# Side-chain changes in a minibinder designed against YbeY

YbeY is a bacterial endoribonuclease involved in ribosomal RNA maturation. The site considered here combines β-strands, adjoining loops and helical segments, with both hydrophobic and charged side chains. The binder has 94 residues.

Target sequence: MKLVIQNVSGQRLPGKTSAILNKIFNKFFSKKLKEITVRFVSDRQMIELNGQFKNKKYSTDVLAFDSGDIAVCIDAAKRQCRELKHSLRRELLHLAVHGLLHIEGMSDDTEKKRELMNIKTEKLLDASASR

Starting binder sequence: EEEEEEEEEEEKKGQKLFFNVVFEILFQYKNGKKVELDDKLLESIKKLSKKEKKALSEFLKNLGITIVDKDGNEVLDLSESVDFREVFQKFPIQ

The predicted pose of the binder on its target:
């Protein structure tokens, strides 16, 4: 199944971000997940999403909904990639895959579960990085 | 009338529809074009509940996006009877 990717943030995505995300989705997720949309958003847009759907009035880095919608905040990714000293493309892909794993059924409600999700996310990114 | 089971499913469908409407408007706006709501988008807006239409208006307003009709009047509550065939958004200042 094809993944839908939209960038509504007003900022450019690093090159090949969408192509790599499609490759990861097709390789690891397309058998189990249908009708998935990943949208790249700004901090202002993320604040409104959090307020409307999660009843929280602050920004976050990624939101995933049971409807199959994922929102990835580009502004958060920019801040995090500078702190972690890796590329913006890498961080955006990390957050998007994190959302996919959450929809697939992984949870991150404990520190151990968060670490497991991060490990799985990194494995999927590494498996797809050489192409 | 079995409303509880169908209400939960209807709520999830409404959430996806609302999300799609919001982001299609933002997608067209981000591309620097005046947003003229096409027939598909207008039909989707009409299917939103009154509460969801009000939330859509608030969402766009908080992001600095104002919907106007073809006469230039602000549409503050999309749940009212308004002809949306020629609804436009104003560009935000700055």
């Amino acid at each position: 199944m094809k993944l839908v990717i939209q960038n509504v943030s007003g900022q450019r995505l690093p090159g090949k971000t969408s192509a790599i995300l499609n490759k990861i989705f097709n390789k690891f997720f397309s058998k189990k997940l249908k009708e998935i949309t990943v949208r790249f958003v700004s901090d202002r847009q993320m604040i409104e999403l959090n307020g409307q759907f999660k009843n929280k009035k602050y920004s976050t880095d990624v939101l995933a909904f049971d409807s199959g919608d994922i929102a990835v905040c580009i502004d958060a990714a920019k801040r995090q990639c500078r702190e972690l000293k890796h590329s913006l493309r890498r961080e955006l892909l990390h957050l998007a895959v994190h959302g996919l794993l959450h929809i697939e059924g992984m949870s991150d409600d404990t520190e151990k579960k968060r670490e497991l999700m991060n490990i799985k996310t990194e494995k999927l990114l590494d498996a797809s990085a050489s192409r | 009338e079995e409303e509880e089971e169908e209400e939960e499913e209807e709520e999830k469908k409404g959430q996806k529809l609302f999300f799609n409407v919001v982001f299609e408007i933002l997608f067209q706006y981000k591309n620097g074009k005046k947003v003229e709501l096409d027939d598909k988008l207008l039909e989707s807006i009409k299917k939103l509940s009154k509460k969801e239409k009000k939330a859509l208006s608030e969402f766009l307003k908080n992001l600095g996006i104002t919907i106007v009709d073809k006469d230039g009047n602000e549409v503050l509550d999309l749940s009212e009877s308004v002809d949306f065939r020629e609804v436009f958004q104003k560009f935000p200042i700055q």

All structures and binding outcomes are computed, not measured. Each variant is built on, and compared with, the best design so far, called the parent. Every change is made in the binder.

## 1. F19W, E24Y and A55G

With F19W, E24Y and A55G introduced, predicted affinity falls. The first two changes place large aromatic side chains in helix 1, and the third puts a flexible glycine in helix 3. Neither the starting design nor the variant docks reliably in the model, so contacts cannot explain the difference. The starting design remains the parent.

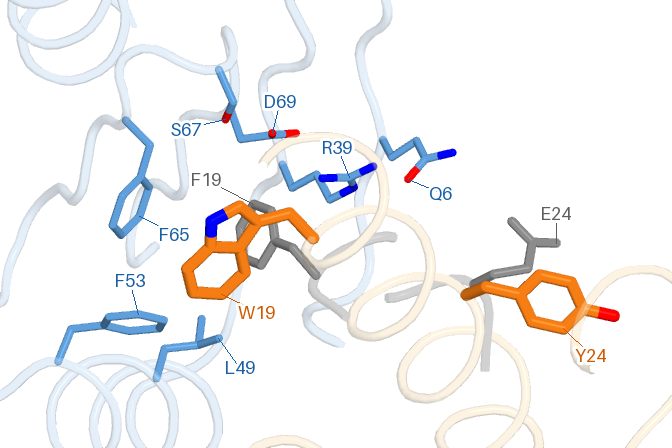
F19W and E24Y near target R39, L49, F53 and F65, with old side chains in gray, new ones in orange and target residues in blue. These views use one predicted model apiece and draw its polar contacts as dashes; the text follows the consensus of the predictions, so the two can differ.

## 2. F19L

Judged against the parent, F19L improves predicted binding. A defined pose emerges, in which L19 of helix 1 rests against target F53, F65 and D69. Leucine is hydrophobic but smaller than phenylalanine or tryptophan, and may fit where those rings do not. The change is carried forward.

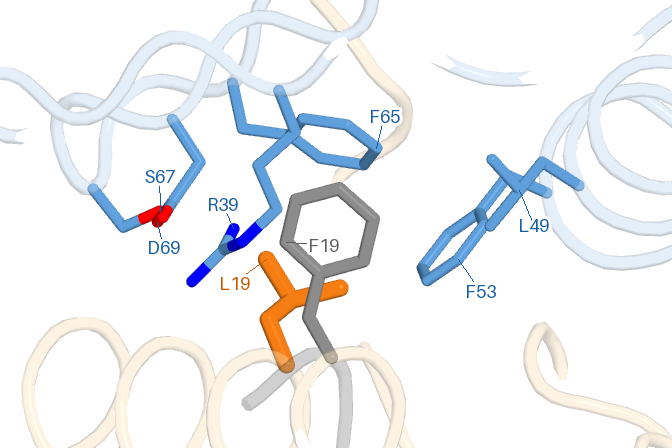
F19L with target F53, F65 and D69.

## 3. F23K and L26Q

Engineered into the parent, F23K and L26Q greatly loosen modelled binding. In helix 1 of the parent, F23 lies against target V8, R39, V41 and L49, while L26 meets target V8 and Q45. The variant has no reliable pose. Placing a charge and an amide on this largely hydrophobic patch is the likely cause, although their effects cannot be separated. Both changes are discarded.

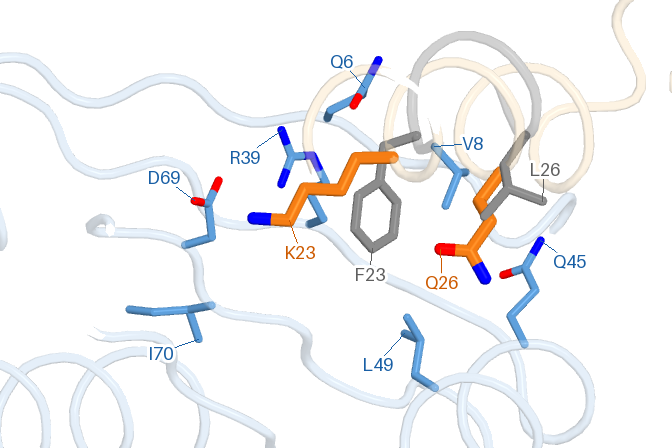
F23K and L26Q laid onto the parent's pose, with target V8, R39, Q45 and L49.

## 4. F88L and F91Y

When F88L and F91Y are tried together, binding rises in the model. Both original phenylalanines, in helix 4, lean on target F53. After a shift in pose, L88 sits against target F65, Y91 grazes target L63, A64 and F65, and binder F84 gains contact with target L49. The pair appears to move helix 4 toward the hydrophobic strand carrying F65. This variant becomes the parent.

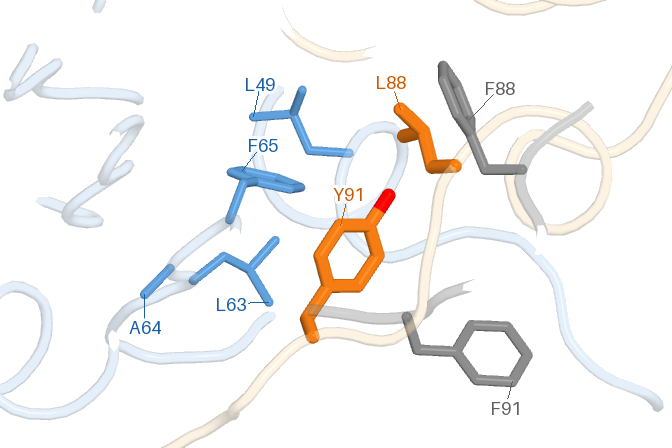
F88L and F91Y with target L49, L63, A64 and F65, the old binder laid onto the new pose.

## 5. R85P

With R85P introduced, computed affinity falls. R85, in helix 4, donates a hydrogen bond to the backbone of target Q52, whereas proline makes no lasting contact. The pose shifts, bringing binder Q15 to target F65 and S67 and binder F18 to target F53, while binder F84 leaves target L49. Proline cannot replace the hydrogen bond and may also distort the helix. The parent is retained.

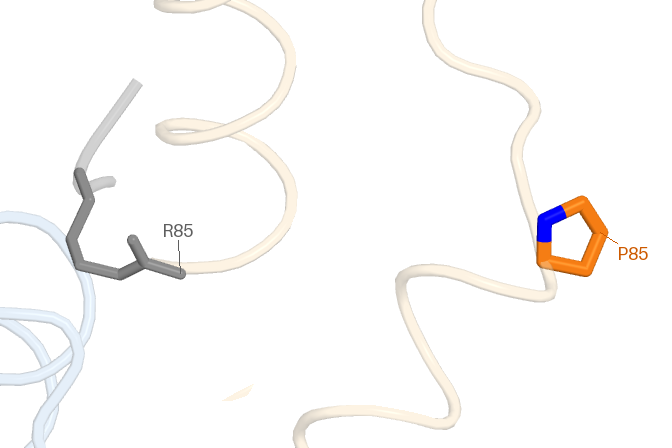
R85P, with the old binder laid onto the new pose and no target residue close enough to be drawn.

## 6. D39K, Q89K and P92M

Relative to the parent, D39K, Q89K and P92M confer better predicted binding. Binder positions 39 (helix 2) and 89 (helix 4) make no stable target contact before or after. In the C-terminal loop, P92 only brushes target L63, while the longer M92 settles against target L63 and F65.

The pose also shifts. Binder F23 gains target A71, and binder L26 and L88 gain target L49. Binder F23 and L26 leave target V8, and binder F27 leaves target Q6. Added hydrophobic packing by methionine is a plausible explanation, but it is not tested alone. All three changes are kept.

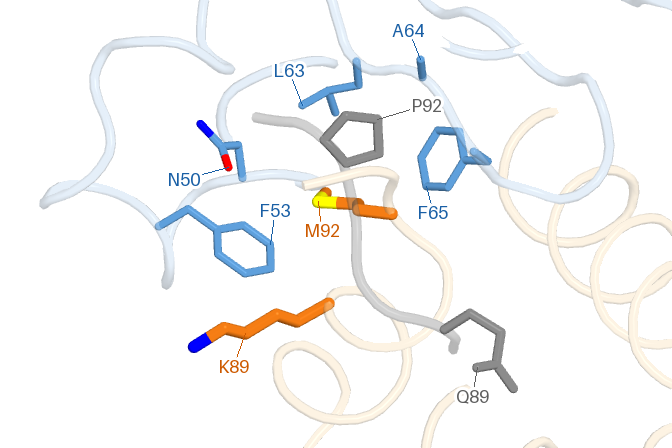
P92M and Q89K near target L63, A64 and F65, the old binder laid onto the new pose.

## 7. Q15R and K30E

Built into the parent, Q15R and K30E tighten modelled binding. Both lie in helix 1. Q15 only skims target D66 and S67, whereas R15 rests on D66 and forms a salt bridge with it. K30 has no persistent contact, whereas E30 forms a salt bridge with target R44. Elsewhere, binder R85 gains target G51 and binder F59 loses packing on target E48. Each new charge complements its neighbor on the target, so either or both may contribute. The pair is carried forward.

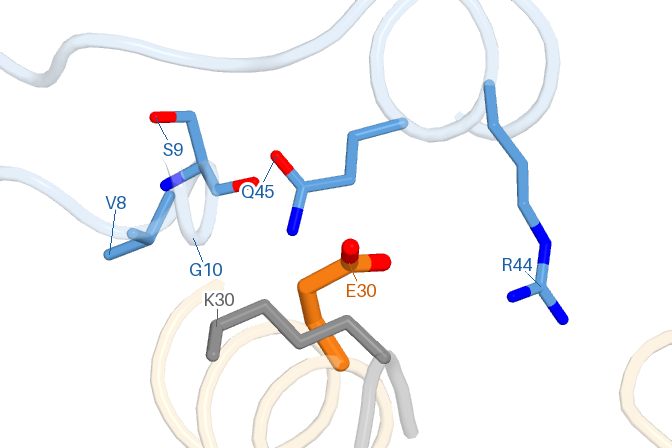
K30E with target R44, Q45 and the V8–G10 loop.

## 8. K50P and Q94N

When K50P and Q94N are tried, binding holds about steady in the model. Binder position 50, in helix 3, stays clear of the target. The terminal residue lightly touches target H102 and D108 as either glutamine or asparagine, consistent with a peripheral role. The parent is retained.

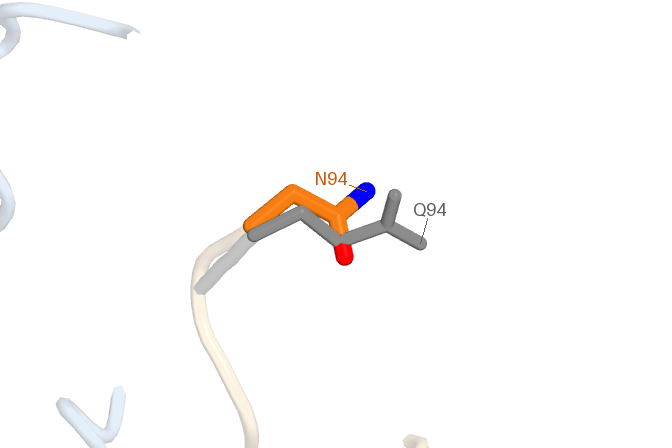
Q94N, with no target residue close enough to be drawn.

## 9. R85P

With R85P introduced into the current parent, predicted affinity falls sharply. R85 now hydrogen-bonds to the backbone of target I47 and lies against target G51. Proline loses both interactions, and renewed packing of binder F59 on target E48 does not compensate. Arginine probably suits this spot because it can reach backbone carbonyls near the end of a target helix. The change is discarded.

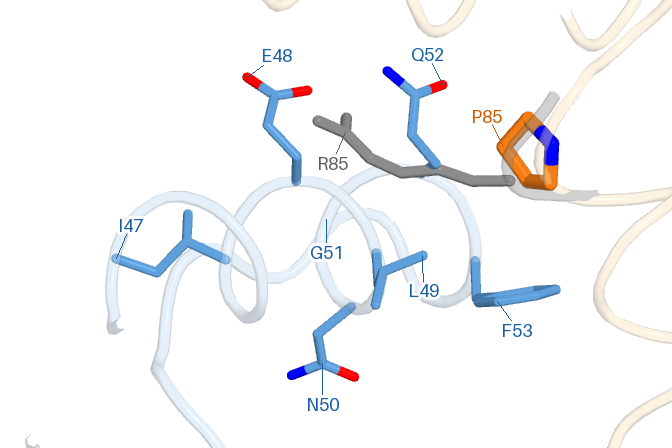
R85P beside target residues I47 to F53.

## 10. I93V

Judged against the parent, I93V leaves computed binding essentially unchanged. Both versions of this loop residue make a backbone-to-backbone hydrogen bond with target A64 and lie against target A64, F65, D66 and H102. The shorter valine no longer reaches target I103, a contact that appears dispensable here. The parent keeps I93.

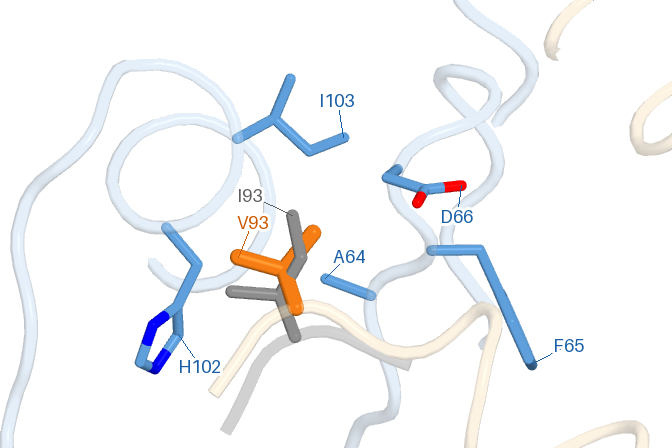
I93V with target A64, F65, D66, H102 and I103.

## 11. R85P and I93V

Engineered together, R85P and I93V greatly weaken predicted binding. P85 again lacks the contacts with target I47 and G51, and now V93 also disengages, losing its hydrogen bond to target A64. In the shifted pose, binder R15 moves from target D66 to F53, binder K16 moves from target E35 and T37 to S67, and binder F18 meets target F53. Since I93V alone is tolerated and R85P alone is not, proline is probably the main cause. Neither change is kept.

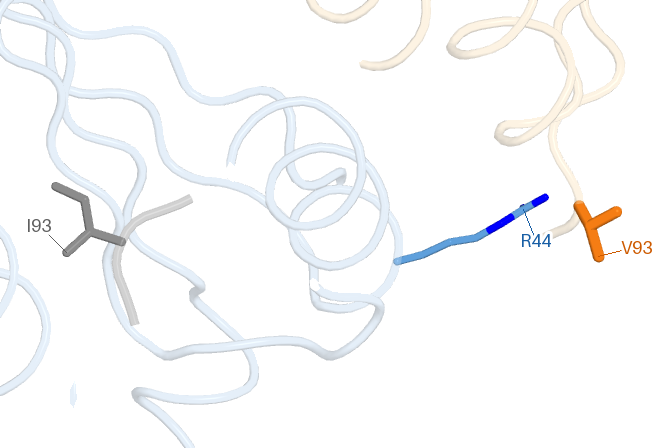
I93V near target R44, the old binder laid onto the new pose.

## 12. K12F and F59I

When K12F and F59I are tried, binding drops steeply in the model. In helix 1, K12 lies against target D66, whereas F12 meets target K34 and S67. In helix 3, F59 grazes target E48, whereas I59 contacts target Q52. The pose shifts: binder L19 trades target D69 for F53 and S67, binder V22 meets target F53, and binder F23 loses target V41 and A71. Displacement of helix 1 may explain the loss, but neither change can be singled out. The parent is retained.

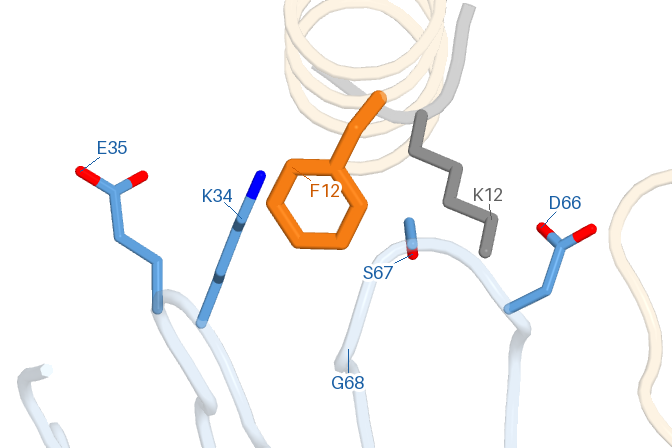
K12F with target K34, D66 and S67.

## 13. F84W and R85M

With F84W and R85M introduced into helix 4, modelled affinity falls. F84 only skims target E48 and L49, while W84 hydrogen-bonds to the L49 backbone. M85 touches target N50 in place of G51 and loses the hydrogen bond to target I47. Binder F59 again packs against target E48. Methionine, like proline, has no side-chain donor, which may account for the decline, though tryptophan could also contribute. Both changes are discarded.

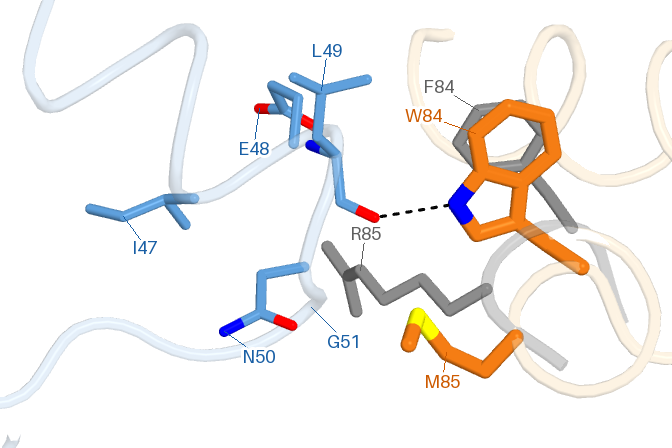
F84W and R85M with target residues I47 to G51.

## 14. F27E, L41Q and Q94N

Compared with the parent, F27E, L41Q and Q94N confer improved predicted binding. Binder position 27, in helix 1, contacts target V8 before and after, and binder position 41, in helix 2, stays away from the target. N94 still brushes target H102 but no longer D108, and binder K12 leaves target D66. These contacts do not explain the gain. All three changes are carried forward.

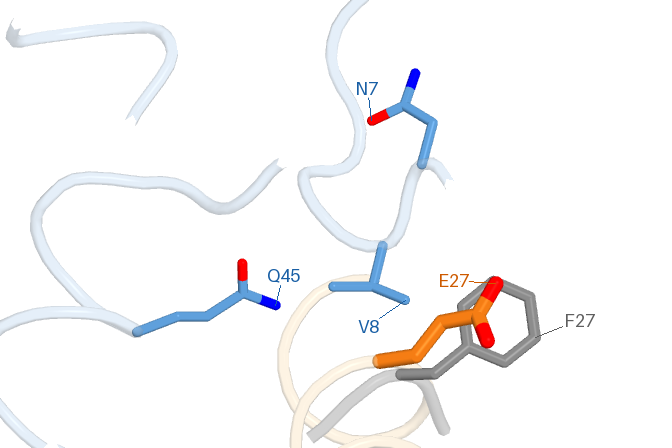
F27E with target N7, V8 and Q45.

## 15. Y29K and R85P

Built into the new parent, Y29K and R85P loosen computed binding. In helix 1, Y29 has no stable contact and K29 only grazes target E48, while binder E30 gains target S9. R85 in this parent hydrogen-bonds to the backbones of target I47 and E48 and lies against target L49 and G51. P85 merely brushes target Q52. The decline matches the earlier R85P variants, although Y29K is not tested separately. Neither change is kept.

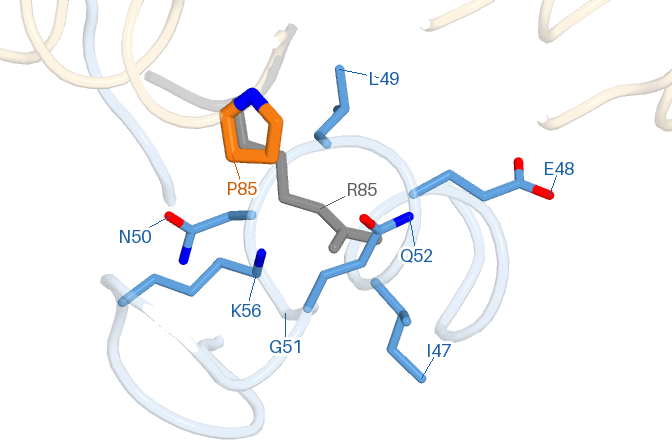
R85P with target I47, E48, L49, G51 and Q52.

## 16. E58G

When E58G is tried, binding stays about level in the model. This helix 3 position has no lasting target contact in either form. Binder F84 gains packing on target L49, and binder R85 gains packing and a salt bridge with target E48, without a clear net benefit. The parent is retained.

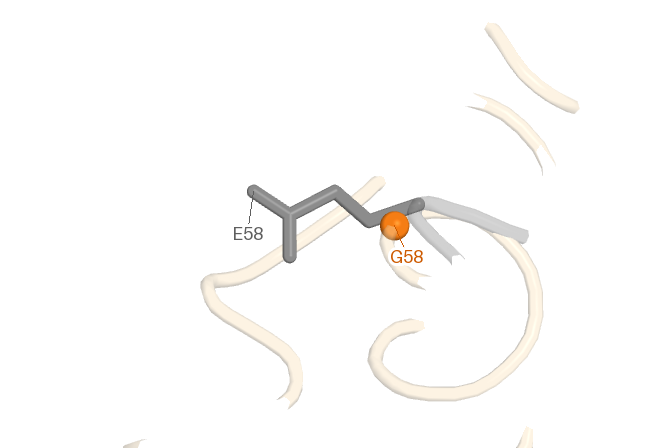
E58G, with no target residue close enough to be drawn.

## The final design and what the target favors

The best design is variant 14, which carries Q15R, F19L, F27E, K30E, D39K, L41Q, F88L, Q89K, F91Y, P92M and Q94N. It is predicted to bind far better than the starting design, with a confidently modelled interface.

Final binder sequence: EEEEEEEEEEEKKGRKLFLNVVFEILEQYENGKKVELDKKQLESIKKLSKKEKKALSEFLKNLGITIVDKDGNEVLDLSESVDFREVLKKYMIN

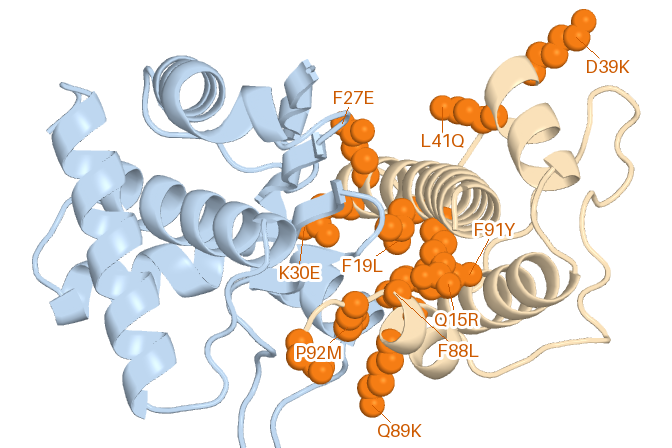
The final complex, with the target in pale blue, the binder in pale orange and side chains that differ from the start as orange spheres.

The predictions favor hydrophobic coverage of target L49, F65 and their neighbors. Helix 1 supplies L19 against target F65, F23 against target V41, L49 and A71, and L26 against target L49. Helix 4 and the following loop add L88 against target L49 and F65, and M92 against target L63 and F65. Binder Y91 and I93 make backbone hydrogen bonds with target D66 and A64, and position 93 accepts isoleucine or valine.

Around this core, the predictions favor long, positively charged side chains. Binder R15 and K16 form salt bridges with target D66 and D69, and binder R85 donates hydrogen bonds to the backbones of target I47 and E48. Binder N20 adds a hydrogen bond to target R39. The salt bridge from binder E30 to target R44 is less certain, since in the final model E30 only rests against target Q45.

The predictions argue against phenylalanine at binder position 19, polar replacement of F23 and L26 together, and the K12F and F59I pair. They also argue against giving up R85, especially for proline, as every variant lacking that arginine is predicted to bind less well than its parent.